Q: The target is a barstar family protein from Deinococcus pimensis, possibly one domain of it: MNFKVIIVDCSGVTSEDEFWEAYVRDVNSPHPGFGRNFDAFADSLLGGPGAPVANEVRFVGTASLEALRQGRFLALLKDLAHDAPDTRITFE

The starting antibody Fv, numbered sequentially along each chain, is: VH: QVQLKQSGPGLVQPSQSLSITCTVSGFFLEDFSVHWVRQSPGKGLEWLGVIEDNGEIYYNTPFTSRLSINKDNSKSQVFFKMNSLQSNDTAIYYCARRPVTRRGAFDYWGQGTLVTVSA VL: DILLTQSPVILSVSPGERVSFSCRASQSVSYYLHWYQQRTNGSPRLLIKYAKILASGIPSRFSGSGSGTDFTLSINSVESEDIADYYCQQANRYPVTFGAGTKLELK

A: All structures and changes in binding described here are computational predictions rather than measurements.

Q: The first trial changes light Lys52 to Arg in CDR-L2, where the lysine has no consistent target contact. What happens?

A: The modelled interaction is essentially unchanged, so the starting design remains the baseline. The arginine only grazes target Leu46, Pro85 and Asp86, probably too lightly to matter, and light Tyr31 loses its hydrogen bond to the Leu46 backbone.

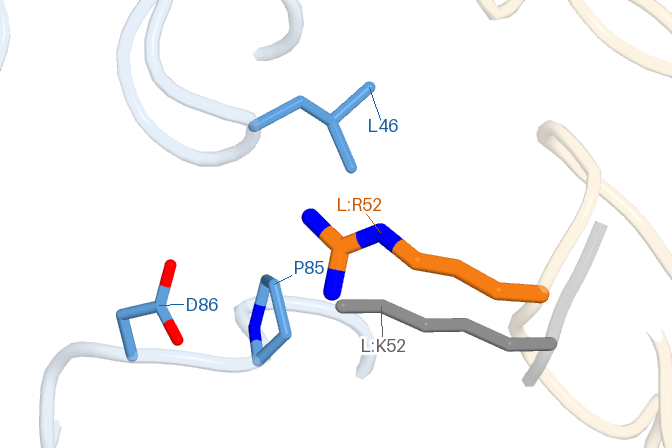
Light Lys52 to Arg near Leu46, Pro85 and Asp86, with the old side chain gray, the new one orange and target residues blue. Dashes in these pictures mark polar contacts in a single prediction; the discussion ignores those that don't recur across predictions.

Q: Heavy Asp31, in CDR-H1, forms salt bridges with target Arg69 and Arg72 and rests against Arg72 and Leu76. What about Asp31 to Gln?

A: That is a large predicted loss and is discarded. The complex can no longer be modelled reliably. Glutamine is longer and neutral, so it presumably cannot replace a compact negative charge between two arginines.

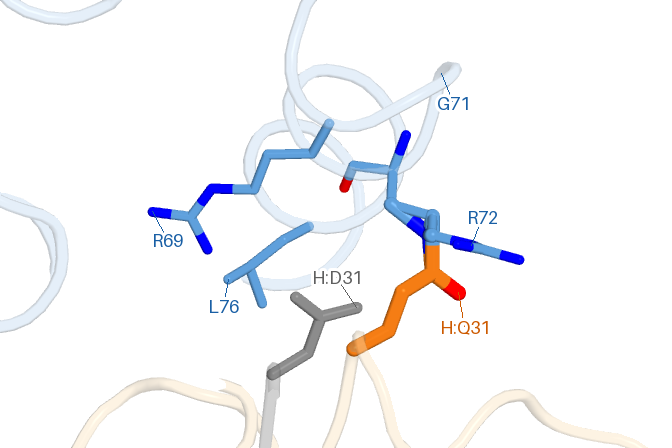
Heavy Asp31 to Gln, with target Arg69, Gly71, Arg72 and Leu76.

Q: Next come heavy Phe32 to His and heavy Arg102 to His. Phe32 lies against target Leu76, while Arg102, in CDR-H3, contacts target Asp39 and hydrogen-bonds to it through the backbone.

A: The pair is computed to be neutral, and the baseline stays. His32 hardly reaches Leu76, while His102 keeps the backbone bond and adds another hydrogen bond to Asp39. These effects may cancel, or both may be small.

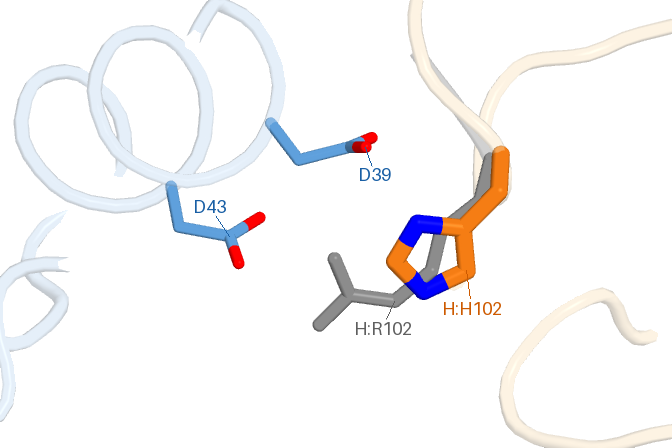
Heavy Arg102 to His, with target Asp39 and Asp43.

Q: Light Tyr31, in CDR-L1, touches target Leu46 and hydrogen-bonds to its backbone. How does Tyr31 to Phe fare?

A: It is about level by the score and is not adopted. The ring still meets Leu46, so the hydroxyl and its hydrogen bond appear dispensable.

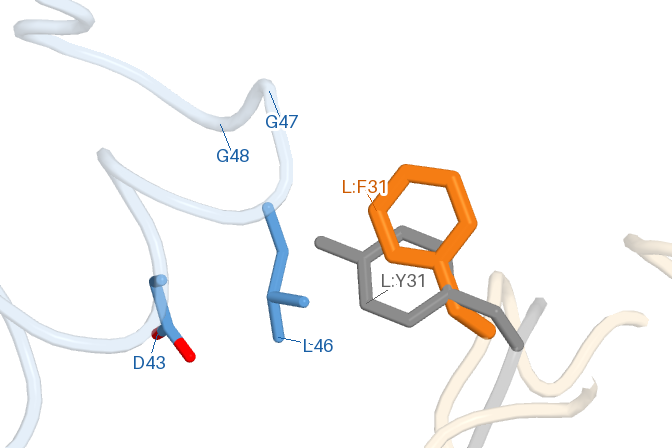
Light Tyr31 to Phe, with target Asp43, Leu46, Gly47 and Gly48.

Q: What about heavy Phe28 to Val, Asp31 to Glu and Arg102 to Lys together? Phe28 leans on target Arg72, Asp31 pairs with Arg69 and Arg72, and Arg102 binds Asp39.

A: They are expected to hurt badly and are dropped. No dependable binding arrangement emerges. Glutamate keeps the charge but may reach too far, though either other substitution could be responsible.

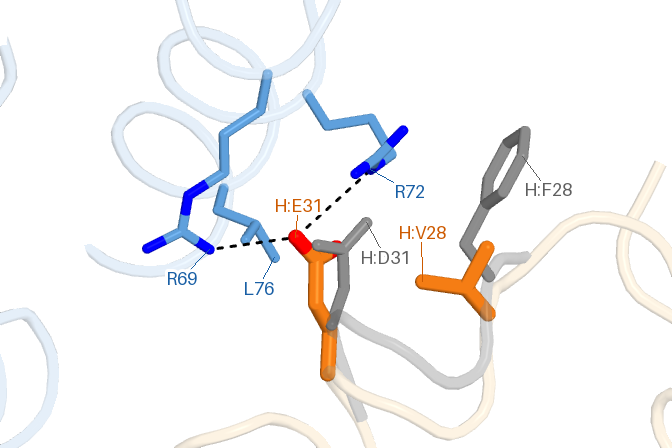
Heavy Asp31 to Glu and Phe28 to Val, with target Arg69, Arg72 and Leu76.

Q: Suppose heavy Phe32, against target Leu76, goes to Trp, and heavy Arg102, against target Asp39, goes to Tyr.

A: The modelled interaction gets weaker, so the baseline holds. Both new residues retain the old contacts, and light Lys49 and Lys52 settle against target Asp83 and Pro85, respectively. However, heavy Val100 loses target Leu80. The bulky rings may shift the fit, but neither can be singled out.

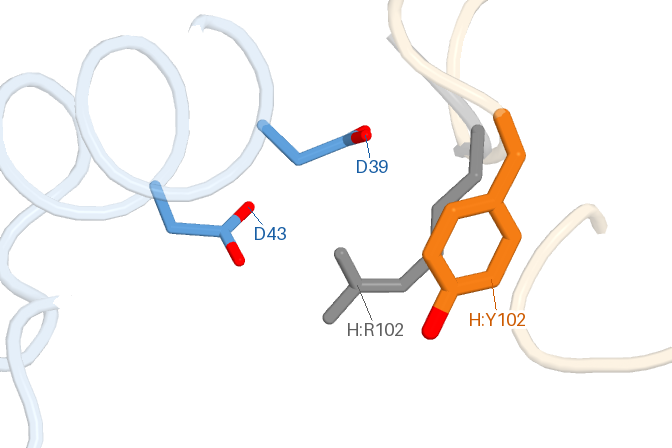
Heavy Arg102 to Tyr, with target Asp39 and Asp43.

Q: Heavy Val100, in CDR-H3, sits against target Phe38 and Leu80. What does Val100 to Pro do?

A: It gives a predicted gain and becomes the baseline. Proline keeps Phe38 and trades Leu80 for Leu76. Its compact, nonpolar ring probably suits this hydrophobic patch between helices, and it may also stiffen the loop in a useful shape.

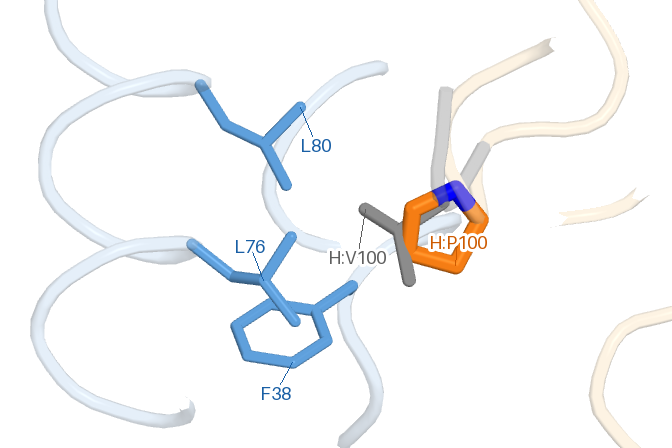
Heavy Val100 to Pro, with target Phe38, Leu76 and Leu80.

Q: And heavy Pro100 to Trp, replacing that ring against target Phe38 and Leu76?

A: It is computed to be strongly unfavorable, and proline stays. Tryptophan reaches Phe38, Leu76 and Leu80 together, so contacts alone do not explain the result. It may be too bulky, or the loop may miss proline's constraint.

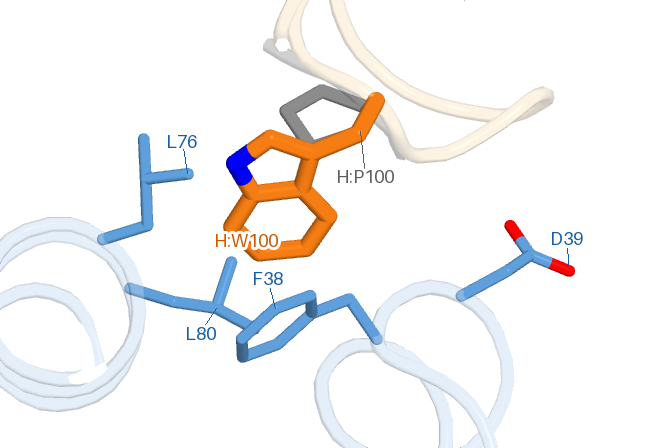
Heavy Pro100 to Trp, with target Phe38, Asp39, Leu76 and Leu80.

Q: Another trial combines heavy Phe32 to Val, heavy Thr101 to Ile and light Lys52 to Trp. In the baseline, Phe32 touches target Leu76, Thr101 touches Ala42 and Leu80, and Lys52 now touches Pro85.

A: The combination is far inferior by the score and is set aside. Val32 loses steady contact, Trp52 only brushes Pro85, and Ile101 keeps both partners. Lost packing or crowding at heavy 101 could each contribute.

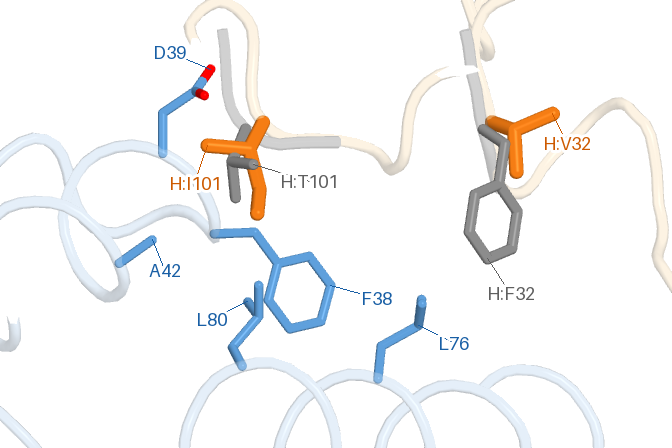
Heavy Thr101 to Ile and Phe32 to Val, with target Phe38, Asp39, Ala42, Leu76 and Leu80.

Q: What of heavy Phe28 to Gln, heavy Thr101 to Lys and light Ile53 to Thr? The old residues meet target Arg72, the Ala42 and Leu80 pair, and Asp83, respectively.

A: The modelled interaction gets much weaker, and none is kept. Gln28 and Lys101 retain their partners and heavy Arg102 gains packing against Asp39, but Thr53 lets go of Asp83 and light Tyr50 loses target Leu46. Lysine's charge on a nonpolar patch is one plausible cost, and the reduced light-chain contact is another.

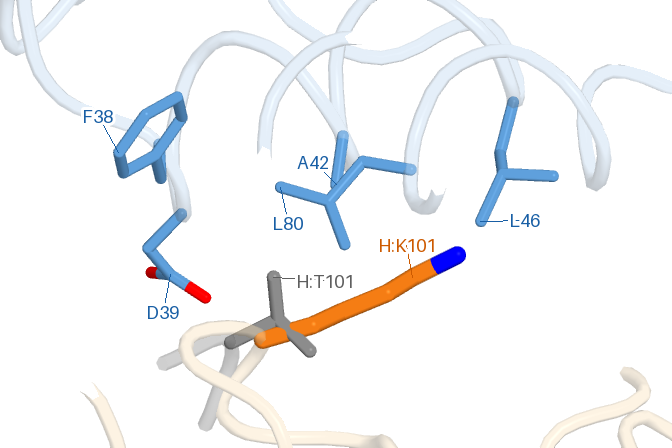
Heavy Thr101 to Lys, with target Phe38, Asp39, Ala42, Leu46 and Leu80.

Q: Now take heavy Phe28 to His, heavy Tyr58 to Ser and light Lys52 to Arg. Phe28 contacts target Arg72, Lys52 contacts Pro85, and Tyr58, in CDR-H2, has no stable target partner.

A: Together they are expected to help, and all three enter the baseline. His28 and Arg52 keep the same partners, Ser58 stays clear of the target, and heavy Arg102 gains packing against Asp39. These modest shifts offer no clear explanation. Arg52 alone was neutral in the starting design, and the credit here cannot be divided.

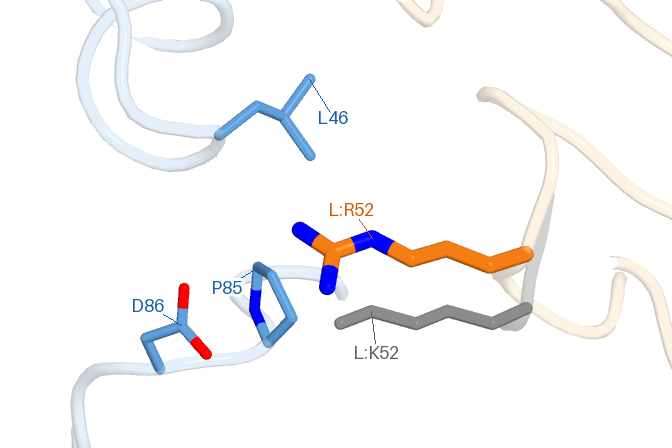
Light Lys52 to Arg, with target Leu46, Pro85 and Asp86.

Q: With heavy Pro100 against target Phe38 and Leu76, what does the reversal Pro100 to Val do?

A: The result is a predicted loss, so proline remains. Valine again touches Phe38 and Leu80 instead of Leu76. The same preference in two backgrounds suggests that proline's shape or rigidity matters.

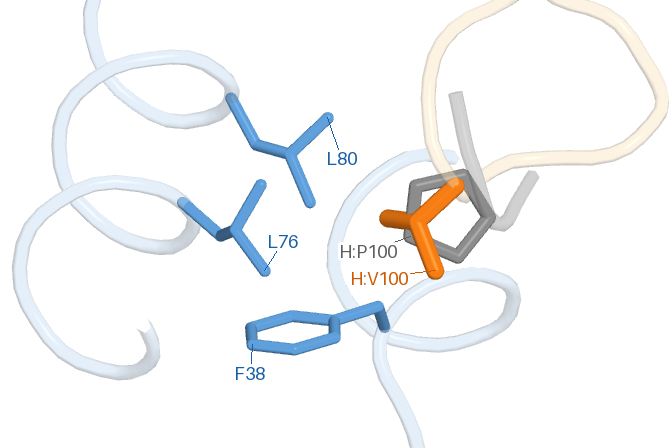
Heavy Pro100 to Val, with target Phe38, Leu76 and Leu80.

Q: How about heavy Thr101 to Ala with light Ile53 to Leu? Thr101 rests on target Ala42 and Leu80, and Ile53 on Asp83.

A: This pair is computed to be favorable and joins the baseline. Ala101 only skims Asp39, Ala42 and Leu80, Leu53 keeps Asp83, and light Arg52 leaves Pro85. A smaller residue may let CDR-H3 seat more easily, consistent with the isoleucine and lysine trials, but leucine could equally supply the gain.

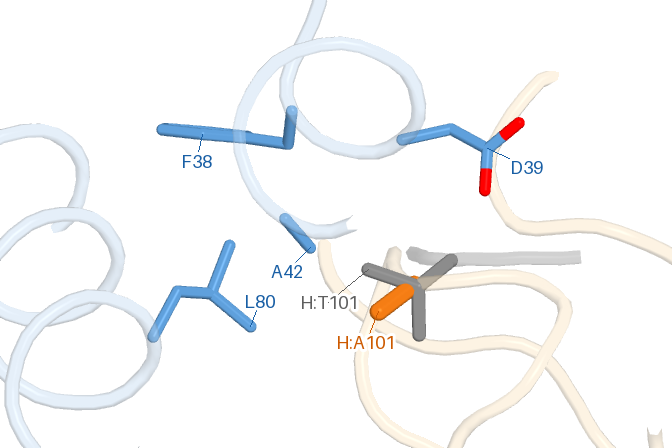
Heavy Thr101 to Ala, with target Phe38, Asp39, Ala42 and Leu80.

Q: Consider heavy Asp31 to Asn, heavy Arg102 to Lys and light Leu53 to Ala. Asp31 pairs with target Arg69 and Arg72, the Arg102 backbone bonds to Asp39, and Leu53 touches Asp83.

A: They are expected to hurt greatly, and the baseline stands. The antibody's placement becomes uncertain. Asparagine has aspartate's size without its charge, making lost salt bridges a likely cause, though it is not tested alone.

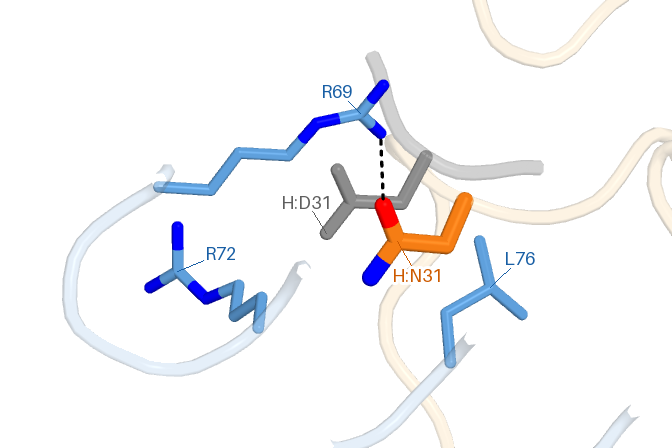
Heavy Asp31 to Asn, with target Arg69, Arg72 and Leu76.

Q: What follows from heavy Asp31 to Ile, Phe32 to Tyr and Pro99 to Leu? Asp31 holds the two target arginines, Phe32 meets Leu76, and Pro99 lightly touches Leu80.

A: A large predicted loss follows, and all are rejected. There is no trustworthy model of the contacts. Isoleucine cannot form salt bridges, and removing Pro99 might also reshape CDR-H3.

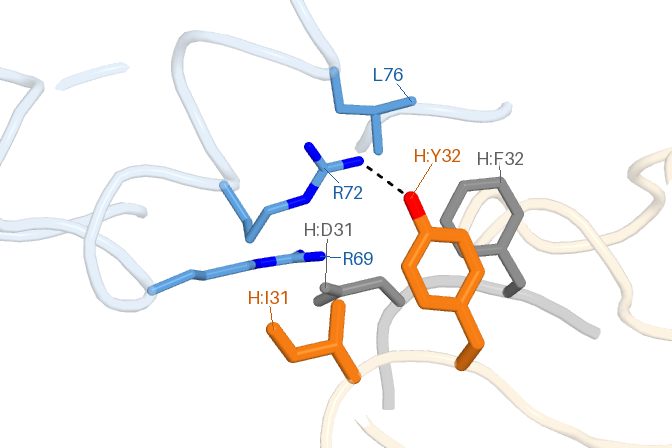
Heavy Asp31 to Ile and Phe32 to Tyr, with target Arg69, Arg72 and Leu76.

Q: Next are heavy Pro100 to Val, heavy Arg103 to His and light Leu53 to Ile. Pro100 touches target Phe38 and Leu76 and now shares a backbone hydrogen bond with Asp39. Arg103 forms a salt bridge with Asp43, and Leu53 contacts Asp83.

A: The set is much inferior by the score and is not kept. Val100 touches Phe38 and Leu80 without the backbone bond, and His103 scarcely reaches Asp43. Light Ile53 keeps Asp83, but light Tyr50 loses it. Light Arg52 gains Pro85 and a salt bridge with target Asp86, which does not compensate. Valine alone was already unfavorable, and losing the Asp43 bridge probably adds to the cost.

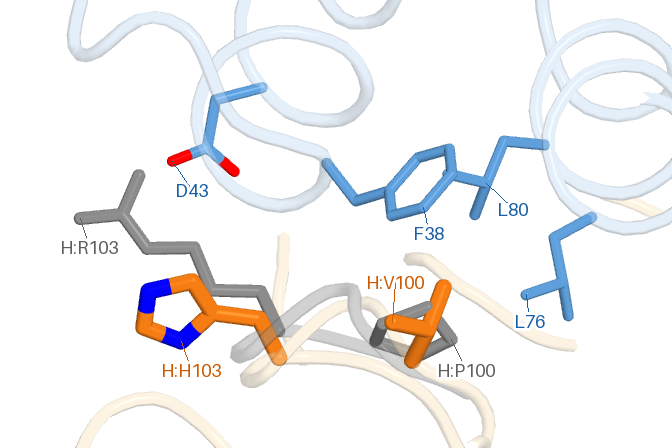
Heavy Pro100 to Val and Arg103 to His, with target Phe38, Asp43, Leu76 and Leu80.

Q: And heavy Asp31 to Asn with light Tyr50 to Glu? Asp31 bridges target Arg69 and Arg72, while Tyr50 lies across Leu46 and Asp83.

A: The modelled interaction becomes far weaker, leaving the baseline in place. No convincing complex is predicted. Besides the missing charge at heavy 31, glutamate would swap an aromatic surface for a negative charge near Asp83, so both could contribute.

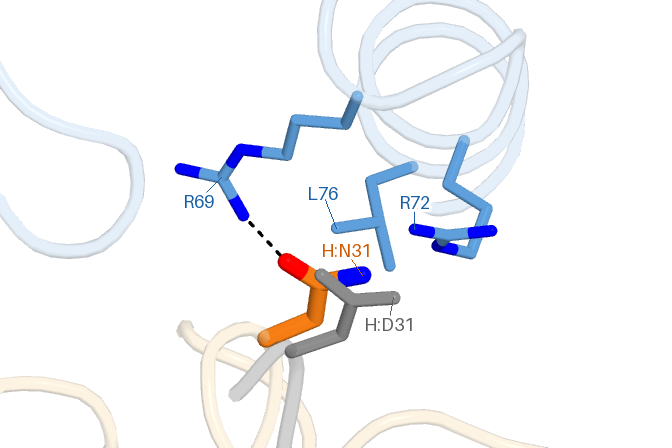
Heavy Asp31 to Asn, with target Arg69, Arg72 and Leu76.

Q: Which design comes out best overall?

A: It carries heavy Phe28 to His, Tyr58 to Ser, Val100 to Pro and Thr101 to Ala, plus light Lys52 to Arg and Ile53 to Leu. It is far superior to the start by the score, and its interface is predicted with confidence.

Its sequence is: VH: QVQLKQSGPGLVQPSQSLSITCTVSGFHLEDFSVHWVRQSPGKGLEWLGVIEDNGEISYNTPFTSRLSINKDNSKSQVFFKMNSLQSNDTAIYYCARRPPARRGAFDYWGQGTLVTVSA VL: DILLTQSPVILSVSPGERVSFSCRASQSVSYYLHWYQQRTNGSPRLLIKYARLLASGIPSRFSGSGSGTDFTLSINSVESEDIADYYCQQANRYPVTFGAGTKLELK

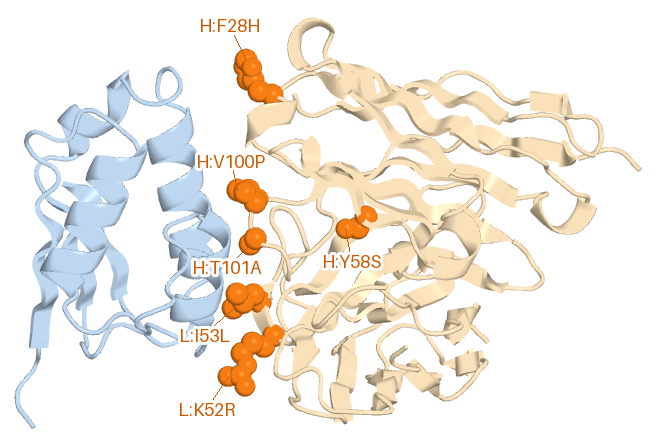
The final complex, with the target pale blue, the binder pale orange and side chains that differ from the start as orange spheres.

Q: What does this target want from a binder?

A: The predictions favor aspartate at heavy 31, pairing with target Arg69 and Arg72. Every design that replaces it is a large predicted loss, although only glutamine is tested alone. Beside it, heavy His28 and Phe32 lay rings against Arg72 and Leu76.

In CDR-H3, they favor proline at heavy 100 over valine or tryptophan, fitted against target Phe38 and Leu76. Target Asp39 bonds to the backbone of heavy 100 and 102, and Asp43 pairs with heavy Arg103. A small residue at heavy 101 also seems suitable, on evidence from combined substitutions.

On the light chain, the favored design covers target Leu46 with Tyr32 and Tyr50, and surrounds Asp83 with Tyr50, Leu53 and a salt bridge from framework Lys49.

The predictions argue against removing the charge at heavy 31, adding bulk at heavy 100 and, less certainly, enlarging heavy 101 or shortening heavy Arg103. Extra contacts alone do not ensure a predicted gain.